Fitting a nanobody to a plasmid maintenance system killer protein

A protein surface that mixes charged and oily side chains poses an awkward problem: a binder has to cover the greasy parts without stranding the charges away from water. The largely helical site considered here, on the plasmid maintenance system killer protein from Chloroflexota, is such a surface, and the binder is a 121-residue nanobody. All structures and outcomes below are computed rather than measured, and real binding may differ.

Target sequence: MDVAFRSRRLQQRYERSAEATRSWGPDVGRRYIQRVESLFGADRIQDLYQVRAFDLHPLTGDRAGQYAMRLTGQMRLILTIDGDRNVTVEEVTDYHA

Starting nanobody: QVQLQESGGGLVQAGGSLRLSCAASGRTISNFAMGWYRQAPGKERELVATIFSSGFTIYADSVRGRFTIARDNAKNTVYLQMNSLNPEDTAVYYCNAKDIEGSGSIKESYWGQGTQVTVSS

The predicted pose of the binder on its target:
């Protein structure tokens, strides 16, 4: 798929594992990189709904129009999706349980 | 230009195993994201498994625990080991290669011709 990043920092954290680790620690940083790799490697966003570990789903309320992908029990990757093949990496944020 | 050739498909009884191979030529695939997709009659093509250059793998939930993707960069080849096959695994299986740079851009994507897998009860 075509992947864009909301900020240069999000892109640098994907390109350099040390930047991801510095920002979020080694576990979340590694999972961030793997999720973004999976976005690049997928043909269509539908393919990623088949990966249960990602728990890809639309958000509601104040985040309507955004999507979440699971990184850990606490951390989510937030996306916006345009059509089947265009995705923007928006942020990494904690989930309020 | 990359050319992909799948092999190892065939007829197998339920509970059996098959190993698919995808031989690449034209360029080395060590930095490619390599994937297997399948398409059953009347259905859309779906992801089965992907292996990234880092060695990270993803699987569709329907095959997780039964199928294993592996790459052999020395042979420029990707494999799909399929165990505990059931009739719902019946499909044409396609190999795919995506050239993903460190900047995250996909420049090129390549498809094989497919290999038929048929699982009988």
């Amino acid at each position: 798929m075509d992947v864009a990043f909301r900020s240069r920092r999000l892109q640098q954290r994907y390109e350099r594992s040390a930047e991801a680790t510095r920002s979020w620690g080694p576990d979340v940083g590694r999972r961030y990189i793997q999720r973004v790799e999976s976005l690049f490697g997928a043909d269509r966003i539908q393919d990623l709904y088949q990966v249960r570990a990602f728990d890809l789903h639309p958000l509601t309320g104040d985040r309507a129009g955004q999507y979440a992908m699971r990184l850990t029990g606490q951390m989510r990757l937030i996306l916006t999706i345009d059509g089947d093949r265009n995705v923007t990496v928006e942020e990494v944020t904690d989930y309020h349980a | 230009q990359v050319q992909l050739q799948e092999s190892g498909g065939g007829l197998v009884q339920a509970g059996g195993s098959l190993r698919l191979s995808c031989a690449a030529s034209g360029r080395t695939i060590s930095n490619f994201a390599m994937g297997w997709y399948r398409q059953a009659p009347g259905k859309e093509r779906e992801l089965v498994a992907t292996i990234f250059s880092s060695g990270f793998t993803i699987y569709a939930d329907s095959v997780r625990g039964r199928f294993t993707i592996a790459r052999d960069n020395a042979k420029n080849t990707v494999y799909l080991q399929m165990n505990s096959l059931n009739p719902e695994d019946t499909a044409v299986y396609y190999c795919n290669a995506k050239d993903i740079e460190g900047s995250g851009s996909i420049k090129e994507s390549y498809w094989g011709q497919g290999t038929q897998v048929t699982v009988s009860s």

Residues are numbered sequentially along each chain, without an antibody numbering scheme. At the outset, the nanobody's framework supplies salt bridges, pairing its Glu44, Arg45 and Asp61 with the target's Arg44, Asp43 and Arg52. Its CDR2 and CDR3 loops lie against the target between Gln34 and Gly41. Each design mutates the best one so far, called the parent.

With G104L, the nanobody may well bind the target more avidly. Gly104, in CDR3, only grazes the target's Tyr14 and Phe40, whereas leucine packs against its Phe5. Binder Ile100 also settles against target Glu37. The added packing seems to outweigh the loss of the salt bridges from binder Arg45 and Asp61, and this design becomes the parent.

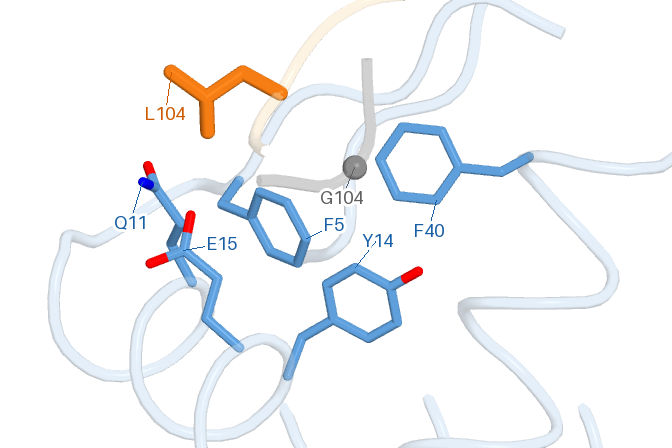
G104L, with the old side chain in gray, the new one in orange, and target Phe5, Gln11, Tyr14, Glu15 and Phe40 in blue. Throughout, dashed lines are the polar contacts of just the one model drawn; some don't hold up in repeat predictions, and the text doesn't count them.

S105L yields a binder predicted to grip the target more firmly than its parent. Serine and leucine alike merely brush target Phe40 from this CDR3 position, so the contacts do not explain the gain. The parent now carries G104L/S105L.

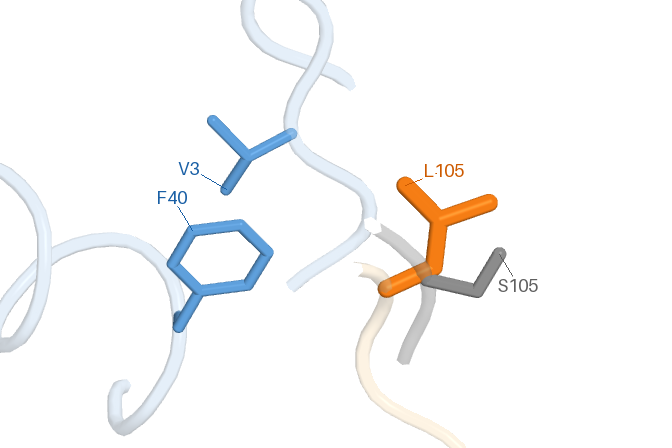
S105L beside target Val3 and Phe40.

With the parent as the baseline, F52L/I100R/I106T sharply lowers predicted affinity. In CDR2, Phe52 rests on target Glu37 and Ser38, while leucine reaches only Glu37. In CDR3, Arg100 trades isoleucine's packing on target Glu37 and Phe40 for a salt bridge to Glu37 and a hydrogen bond to Tyr14. Binder position 106 stays marginal, and Ile58 gains contact with target Ser38. The polar bonds may not repay the lost packing, though no single mutation can be blamed.

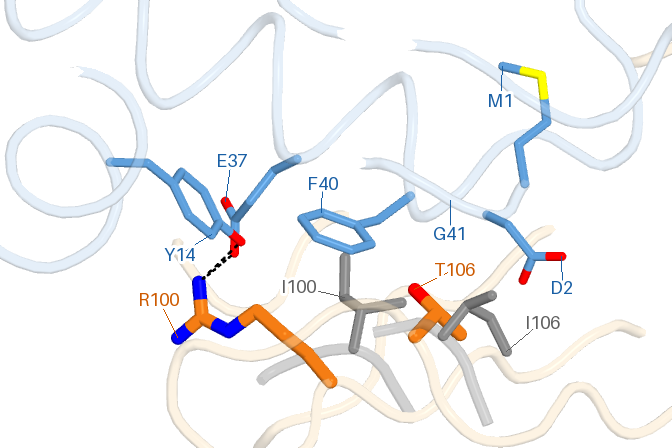
I100R and I106T with target Met1, Asp2, Tyr14, Glu37 and Phe40.

The I58V variant is modelled as a much weaker binder than the parent. Ile58, in CDR2, lies against the target's hydrophobic Val51 and Phe54. Valine still reaches both with one carbon fewer, but binder Ile100 loses its contact with target Glu37. Perhaps the full bulk of isoleucine helps seat the whole interface.

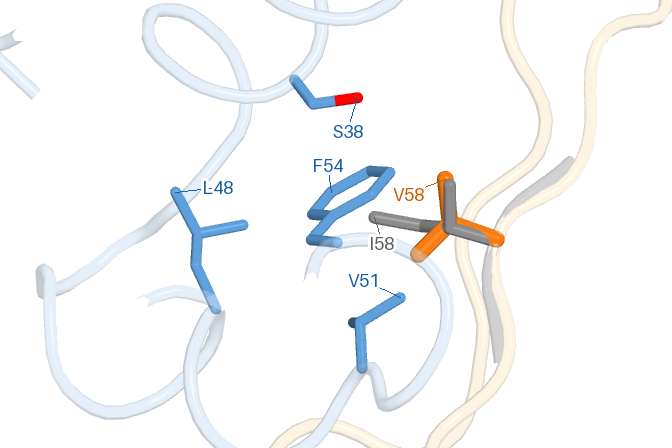
I58V among target Ser38, Leu48, Val51 and Phe54.

According to the structural model, S54H greatly decreases binding. Either side chain at this CDR2 position hardly meets target Glu37. Elsewhere, binder Leu104 gains packing on target Phe5 and Gln11, but Ile58 parts from target Phe54 and Ile100 from target Glu37. The larger ring may nudge the nanobody away from more valuable contacts.

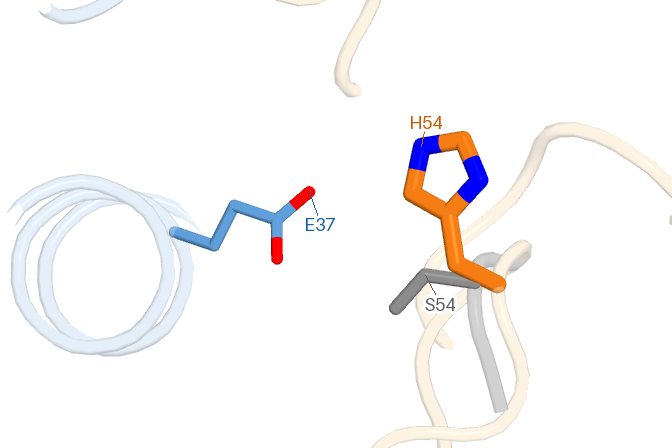
S54H next to target Glu37.

With L105F, the nanobody is expected to bind much as before. Leucine's glancing contact with target Phe40 gives way to a phenylalanine with no lasting partner, so the extra hydrophobic surface in CDR3 apparently goes unused. The parent keeps Leu105.

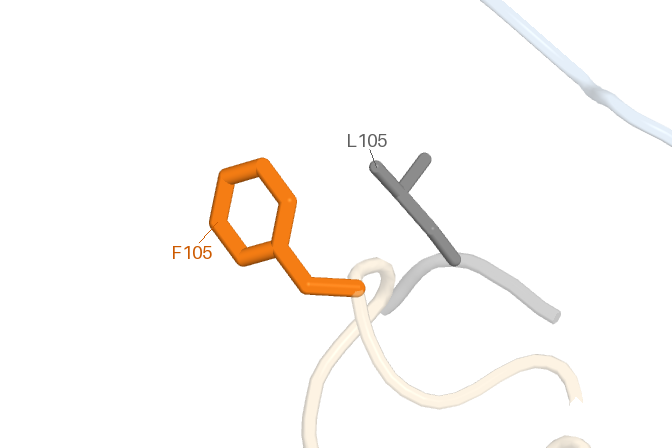
L105F, with the old binder overlaid on the new pose and no target residue close enough to draw.

I58T yields a binder predicted to hold the target far less firmly, and it cannot be placed on the target with confidence. Threonine shortens this CDR2 side chain and brings a hydroxyl where isoleucine meets target Val51 and Phe54. Together with valine, it suggests that this patch needs ample nonpolar bulk.

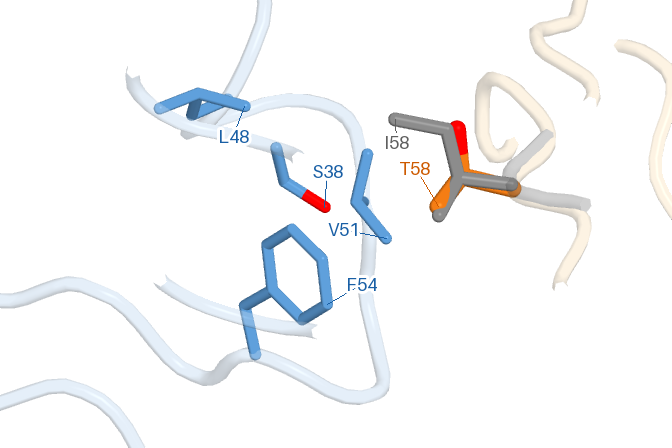
I58T with target Ser38, Leu48, Val51 and Phe54.

Relative to the parent, K98L/L104V/L105Y steeply lowers computed affinity, and no reliable binding arrangement emerges. Of these CDR3 residues, the parent's Lys98 packs against target Gly41, while the leucines only skim Phe40. Losing lysine, whose amine can bond to backbone oxygen, is a plausible but unisolated cause.

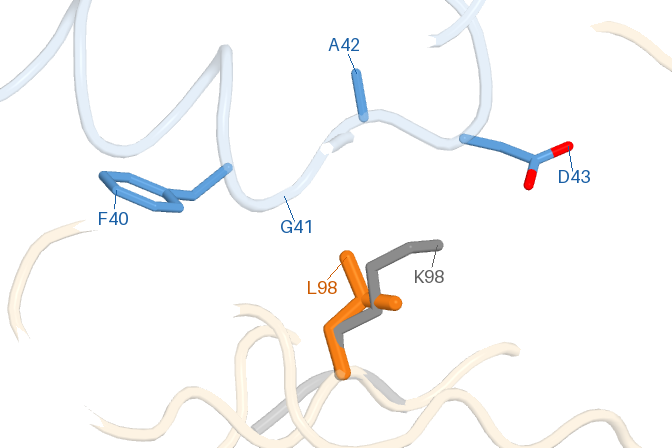
K98L, overlaid on the earlier pose, with target Phe40, Gly41, Ala42 and Asp43.

The F56G variant is predicted to be a far weaker binder than the parent. Phe56, in CDR2, leans on target Gln34, and without it the nanobody's placement becomes uncertain. Glycine removes the packing surface and loosens the backbone, and either could contribute.

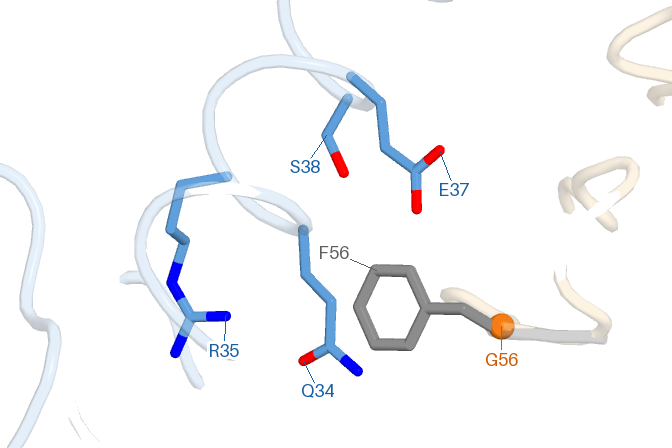
F56G, overlaid on the earlier pose, with target Gln34, Arg35, Glu37 and Ser38.

In the model, F52H/I58H/Y59W decreases binding, and the nanobody sits differently. Within CDR2, His52 hydrogen-bonds to target Glu37 and packs against Phe40 and Gly41. Binder position 58 leaves target Val51 and Phe54 for Gln11, Tyr14 and Phe40, with a hydrogen bond to Glu15, while binder position 59 remains peripheral. These new contacts apparently do not make up for the original fit.

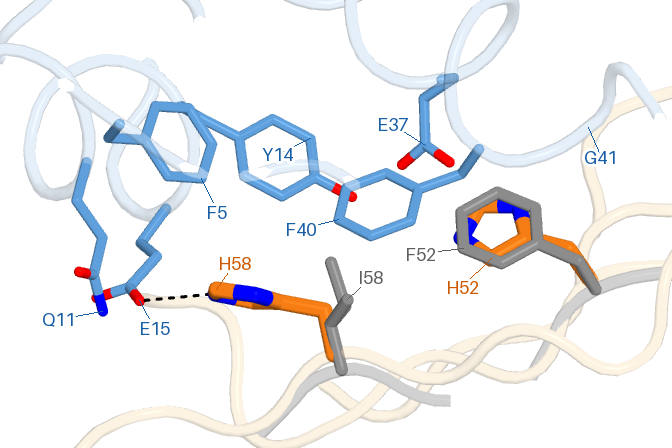
I58H and F52H, with the old binder overlaid on the new pose, near target Gln11, Tyr14, Glu15, Glu37, Phe40 and Gly41.

With F52Q/K98H/I100V, the nanobody is expected to bind far less avidly. It again shifts position. Binder residue 52 leaves target Glu37 and Ser38 for Glu15 and the Tyr14 backbone. Residue 98 exchanges target Gly41 for Phe40 and hydrogen bonds to Tyr14 and Glu37, and residue 100 moves from target Glu37 and Phe40 to Gln11, Tyr14 and Glu15. Replacing these packing residues together probably removes what holds the original orientation.

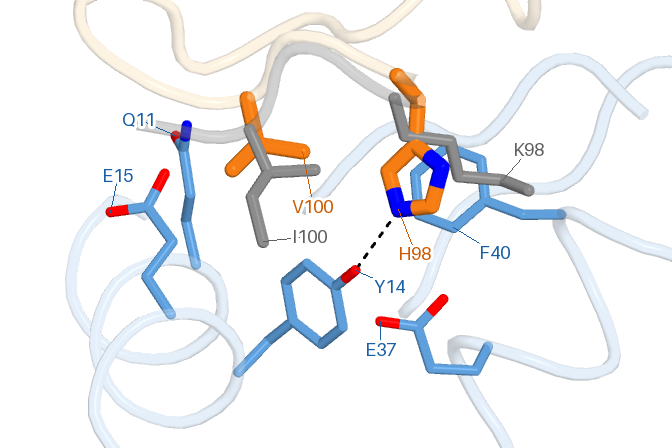
I100V and K98H, with the old binder overlaid on the new pose, near target Gln11, Tyr14, Glu15, Glu37 and Phe40.

L104Q yields a binder modelled to grip about as firmly as the parent. In the current parent, Leu104 only grazes target Phe40. Glutamine hydrogen-bonds to target Glu15, and binder Lys107 gains packing on Phe40. A bond at the interface's edge may offer little over one to water, and the mutation is not kept.

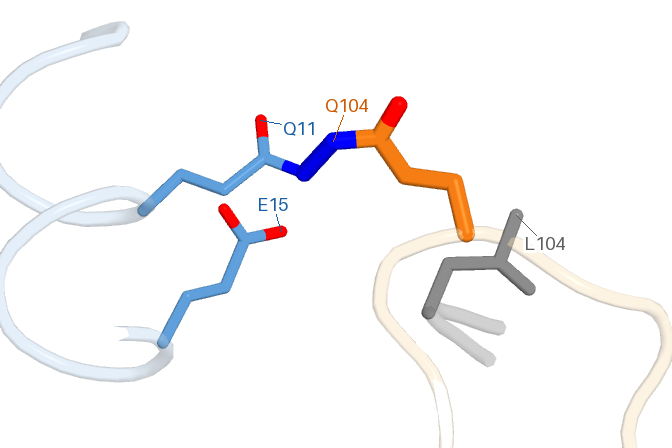
L104Q with target Gln11 and Glu15.

Against the parent's baseline, F52L/I58E/L104F greatly lowers predicted affinity and leaves no trustworthy complex. It removes the ring lying on target Glu37 and Ser38, puts a charge where isoleucine meets Val51 and Phe54, and enlarges a peripheral CDR3 residue. Burying a carboxylate would be costly, but the effects cannot be separated.

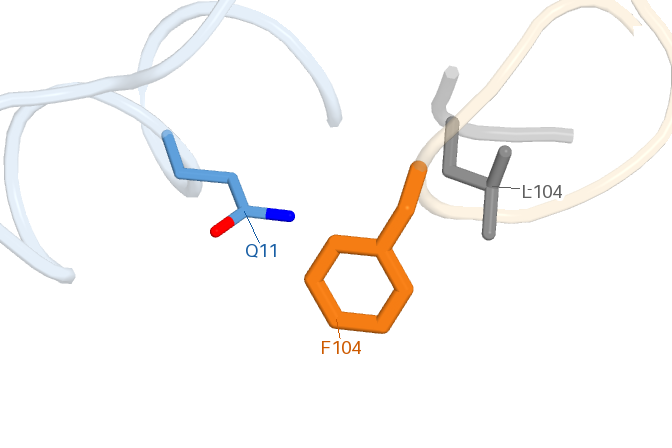
L104F, overlaid on the earlier pose, near target Gln11.

The F56Y/D99Y/I106F variant is computed to be a weaker binder than the parent. Tyr56 keeps the packing on target Gln34 and adds a hydrogen bond to Arg35. In CDR3, position 99 has no stable partner before or after, and position 106 loses its faint touch on target Asp2. Binder Lys107 gains a salt bridge to that aspartate, but Ile100 lets go of target Glu37, hinting at an unfavorable loop rearrangement.

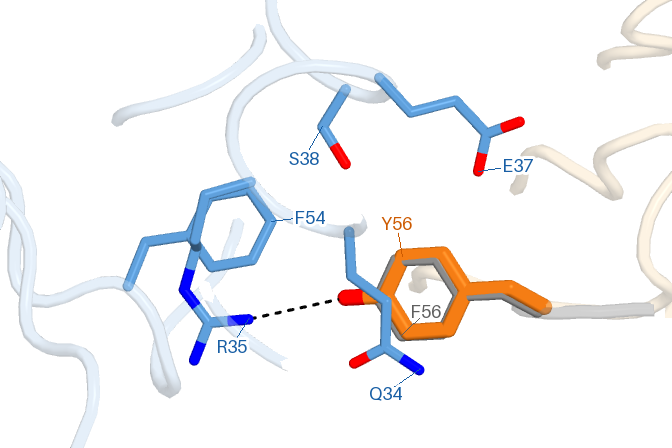
F56Y with target Gln34, Arg35, Glu37, Ser38 and Phe54.

According to the model, F52W strongly decreases binding, leaving the nanobody without a convincing placement. Tryptophan is still aromatic, but its double ring may be too large for the space that Phe52 fills against target Glu37 and Ser38.

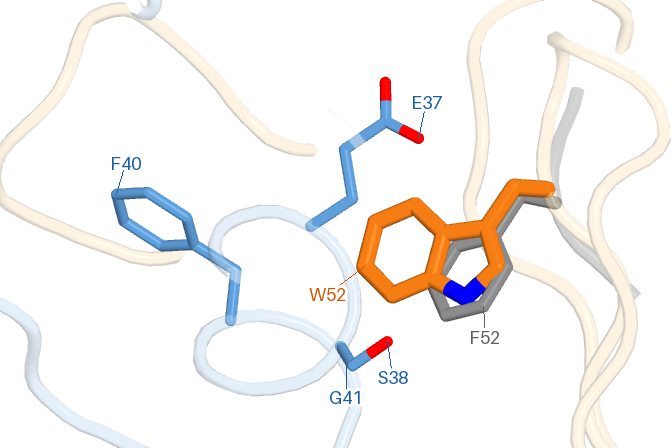
F52W with target Glu37, Ser38, Phe40 and Gly41.

With Y59Q, predicted binding stays about the same. Both side chains at this CDR2 position only skirt target Gln50 and Val51, so the ring probably contributes little. A backbone hydrogen bond between binder Arg45 and target Arg44 disappears at no evident cost. The parent retains Tyr59.

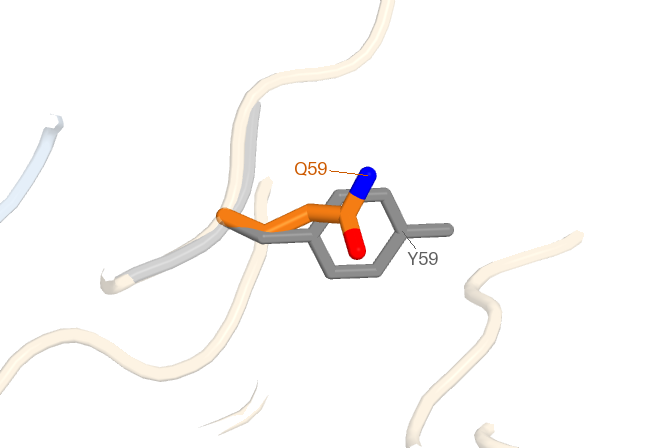
Y59Q, with no target residue near enough to draw.

F52Y yields a binder expected to grip far less firmly than the parent, with no well-defined bound position. The only addition is a hydroxyl on the ring that contacts target Glu37 and Ser38. It may clash or be buried without a partner, and either would point to a snug fit around phenylalanine.

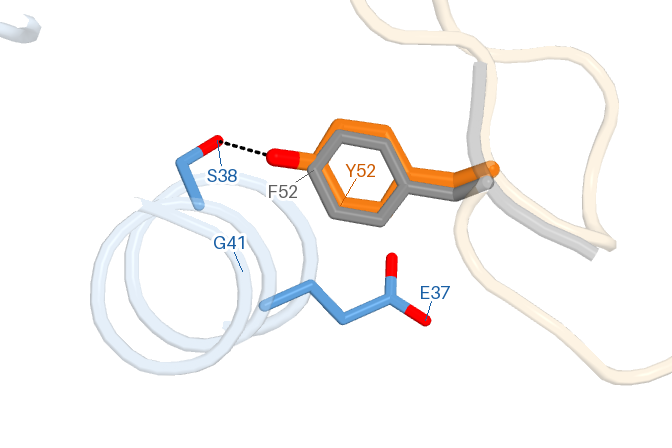
F52Y with target Glu37, Ser38 and Gly41.

With the parent as the baseline, N31T/F56Y/L104T raises predicted affinity. Position 31, in CDR1, makes no persistent contact in either form. Tyr56 rests on target Gln34 as phenylalanine does, and Thr104 gives up leucine's slight touch on target Phe40. The contacts neither explain the gain nor single out a mutation, and all three pass into the new parent.

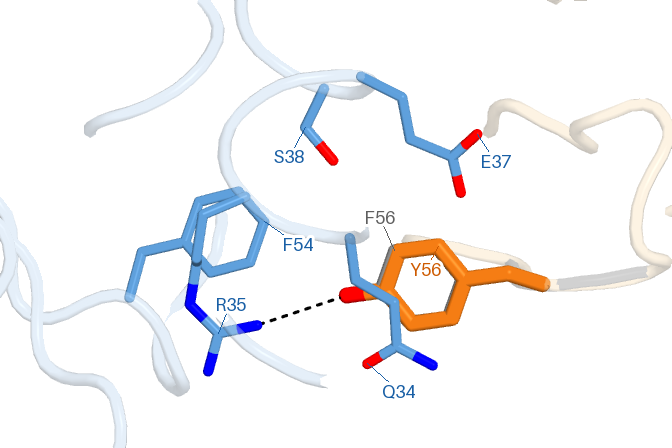
F56Y beside target Gln34, Arg35, Glu37, Ser38 and Phe54.

The A33S/F52Y/Y56R variant is predicted to be a much weaker binder than this parent, and its complex is uncertain. Ala33, in CDR1, scarcely reaches target Gly41, while arginine replaces the ring lying on target Gln34. F52Y was damaging alone in the previous parent and may suffice here, though the others could contribute.

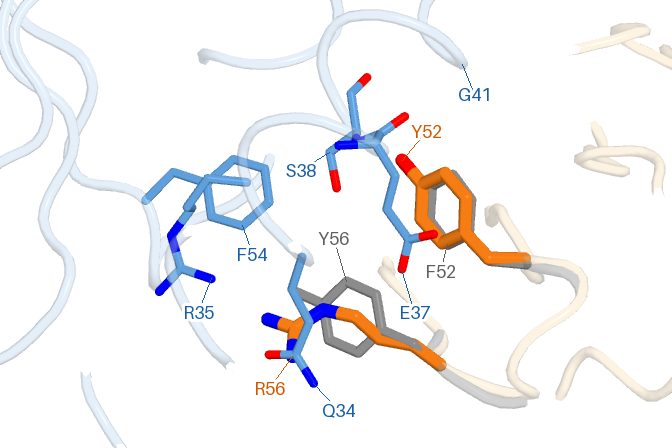
Y56R and F52Y, overlaid on the earlier pose, with target Gln34, Arg35, Glu37, Ser38 and Gly41.

The best design overall carries N31T/F56Y/G104T/S105L. It has a confidently modelled interface and is predicted to bind far better than the starting nanobody.

Final sequence: QVQLQESGGGLVQAGGSLRLSCAASGRTISTFAMGWYRQAPGKERELVATIFSSGYTIYADSVRGRFTIARDNAKNTVYLQMNSLNPEDTAVYYCNAKDIEGSTLIKESYWGQGTQVTVSS

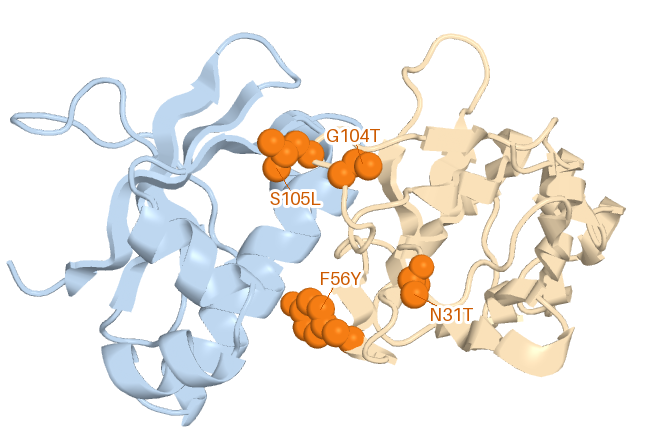
The whole final complex, with the target in pale blue, the binder in pale orange and the side chains that differ from the start as orange spheres.

For this target, the predictions favor closely fitted packing from CDR2: phenylalanine at 52 against target Glu37 and Ser38, isoleucine at 58 against Val51 and Phe54, and phenylalanine or tyrosine at 56 against Gln34. In CDR3, they favor keeping Lys98 on target Gly41 and Ile100 on Glu37 and Phe40, although neither is mutated alone. Binder Lys107 also covers target Phe40. The framework completes the interface, with Tyr37 and Trp111 on target Asp43, Glu44 paired with target Arg44, Leu47 on target Asp47, and Asp61 against target Gln50 and Arg52.

The room for variation lies at the edges. Binder position 104 accepts leucine, glutamine or, alongside other mutations, threonine, position 105 favors leucine or phenylalanine over serine, and position 59 tolerates glutamine. The predictions argue against enlarging Phe52, shortening Ile58 or making it polar, stripping the ring from position 56, and putting histidine at 54. They also give no support to trading central packing for extra hydrogen bonds or salt bridges.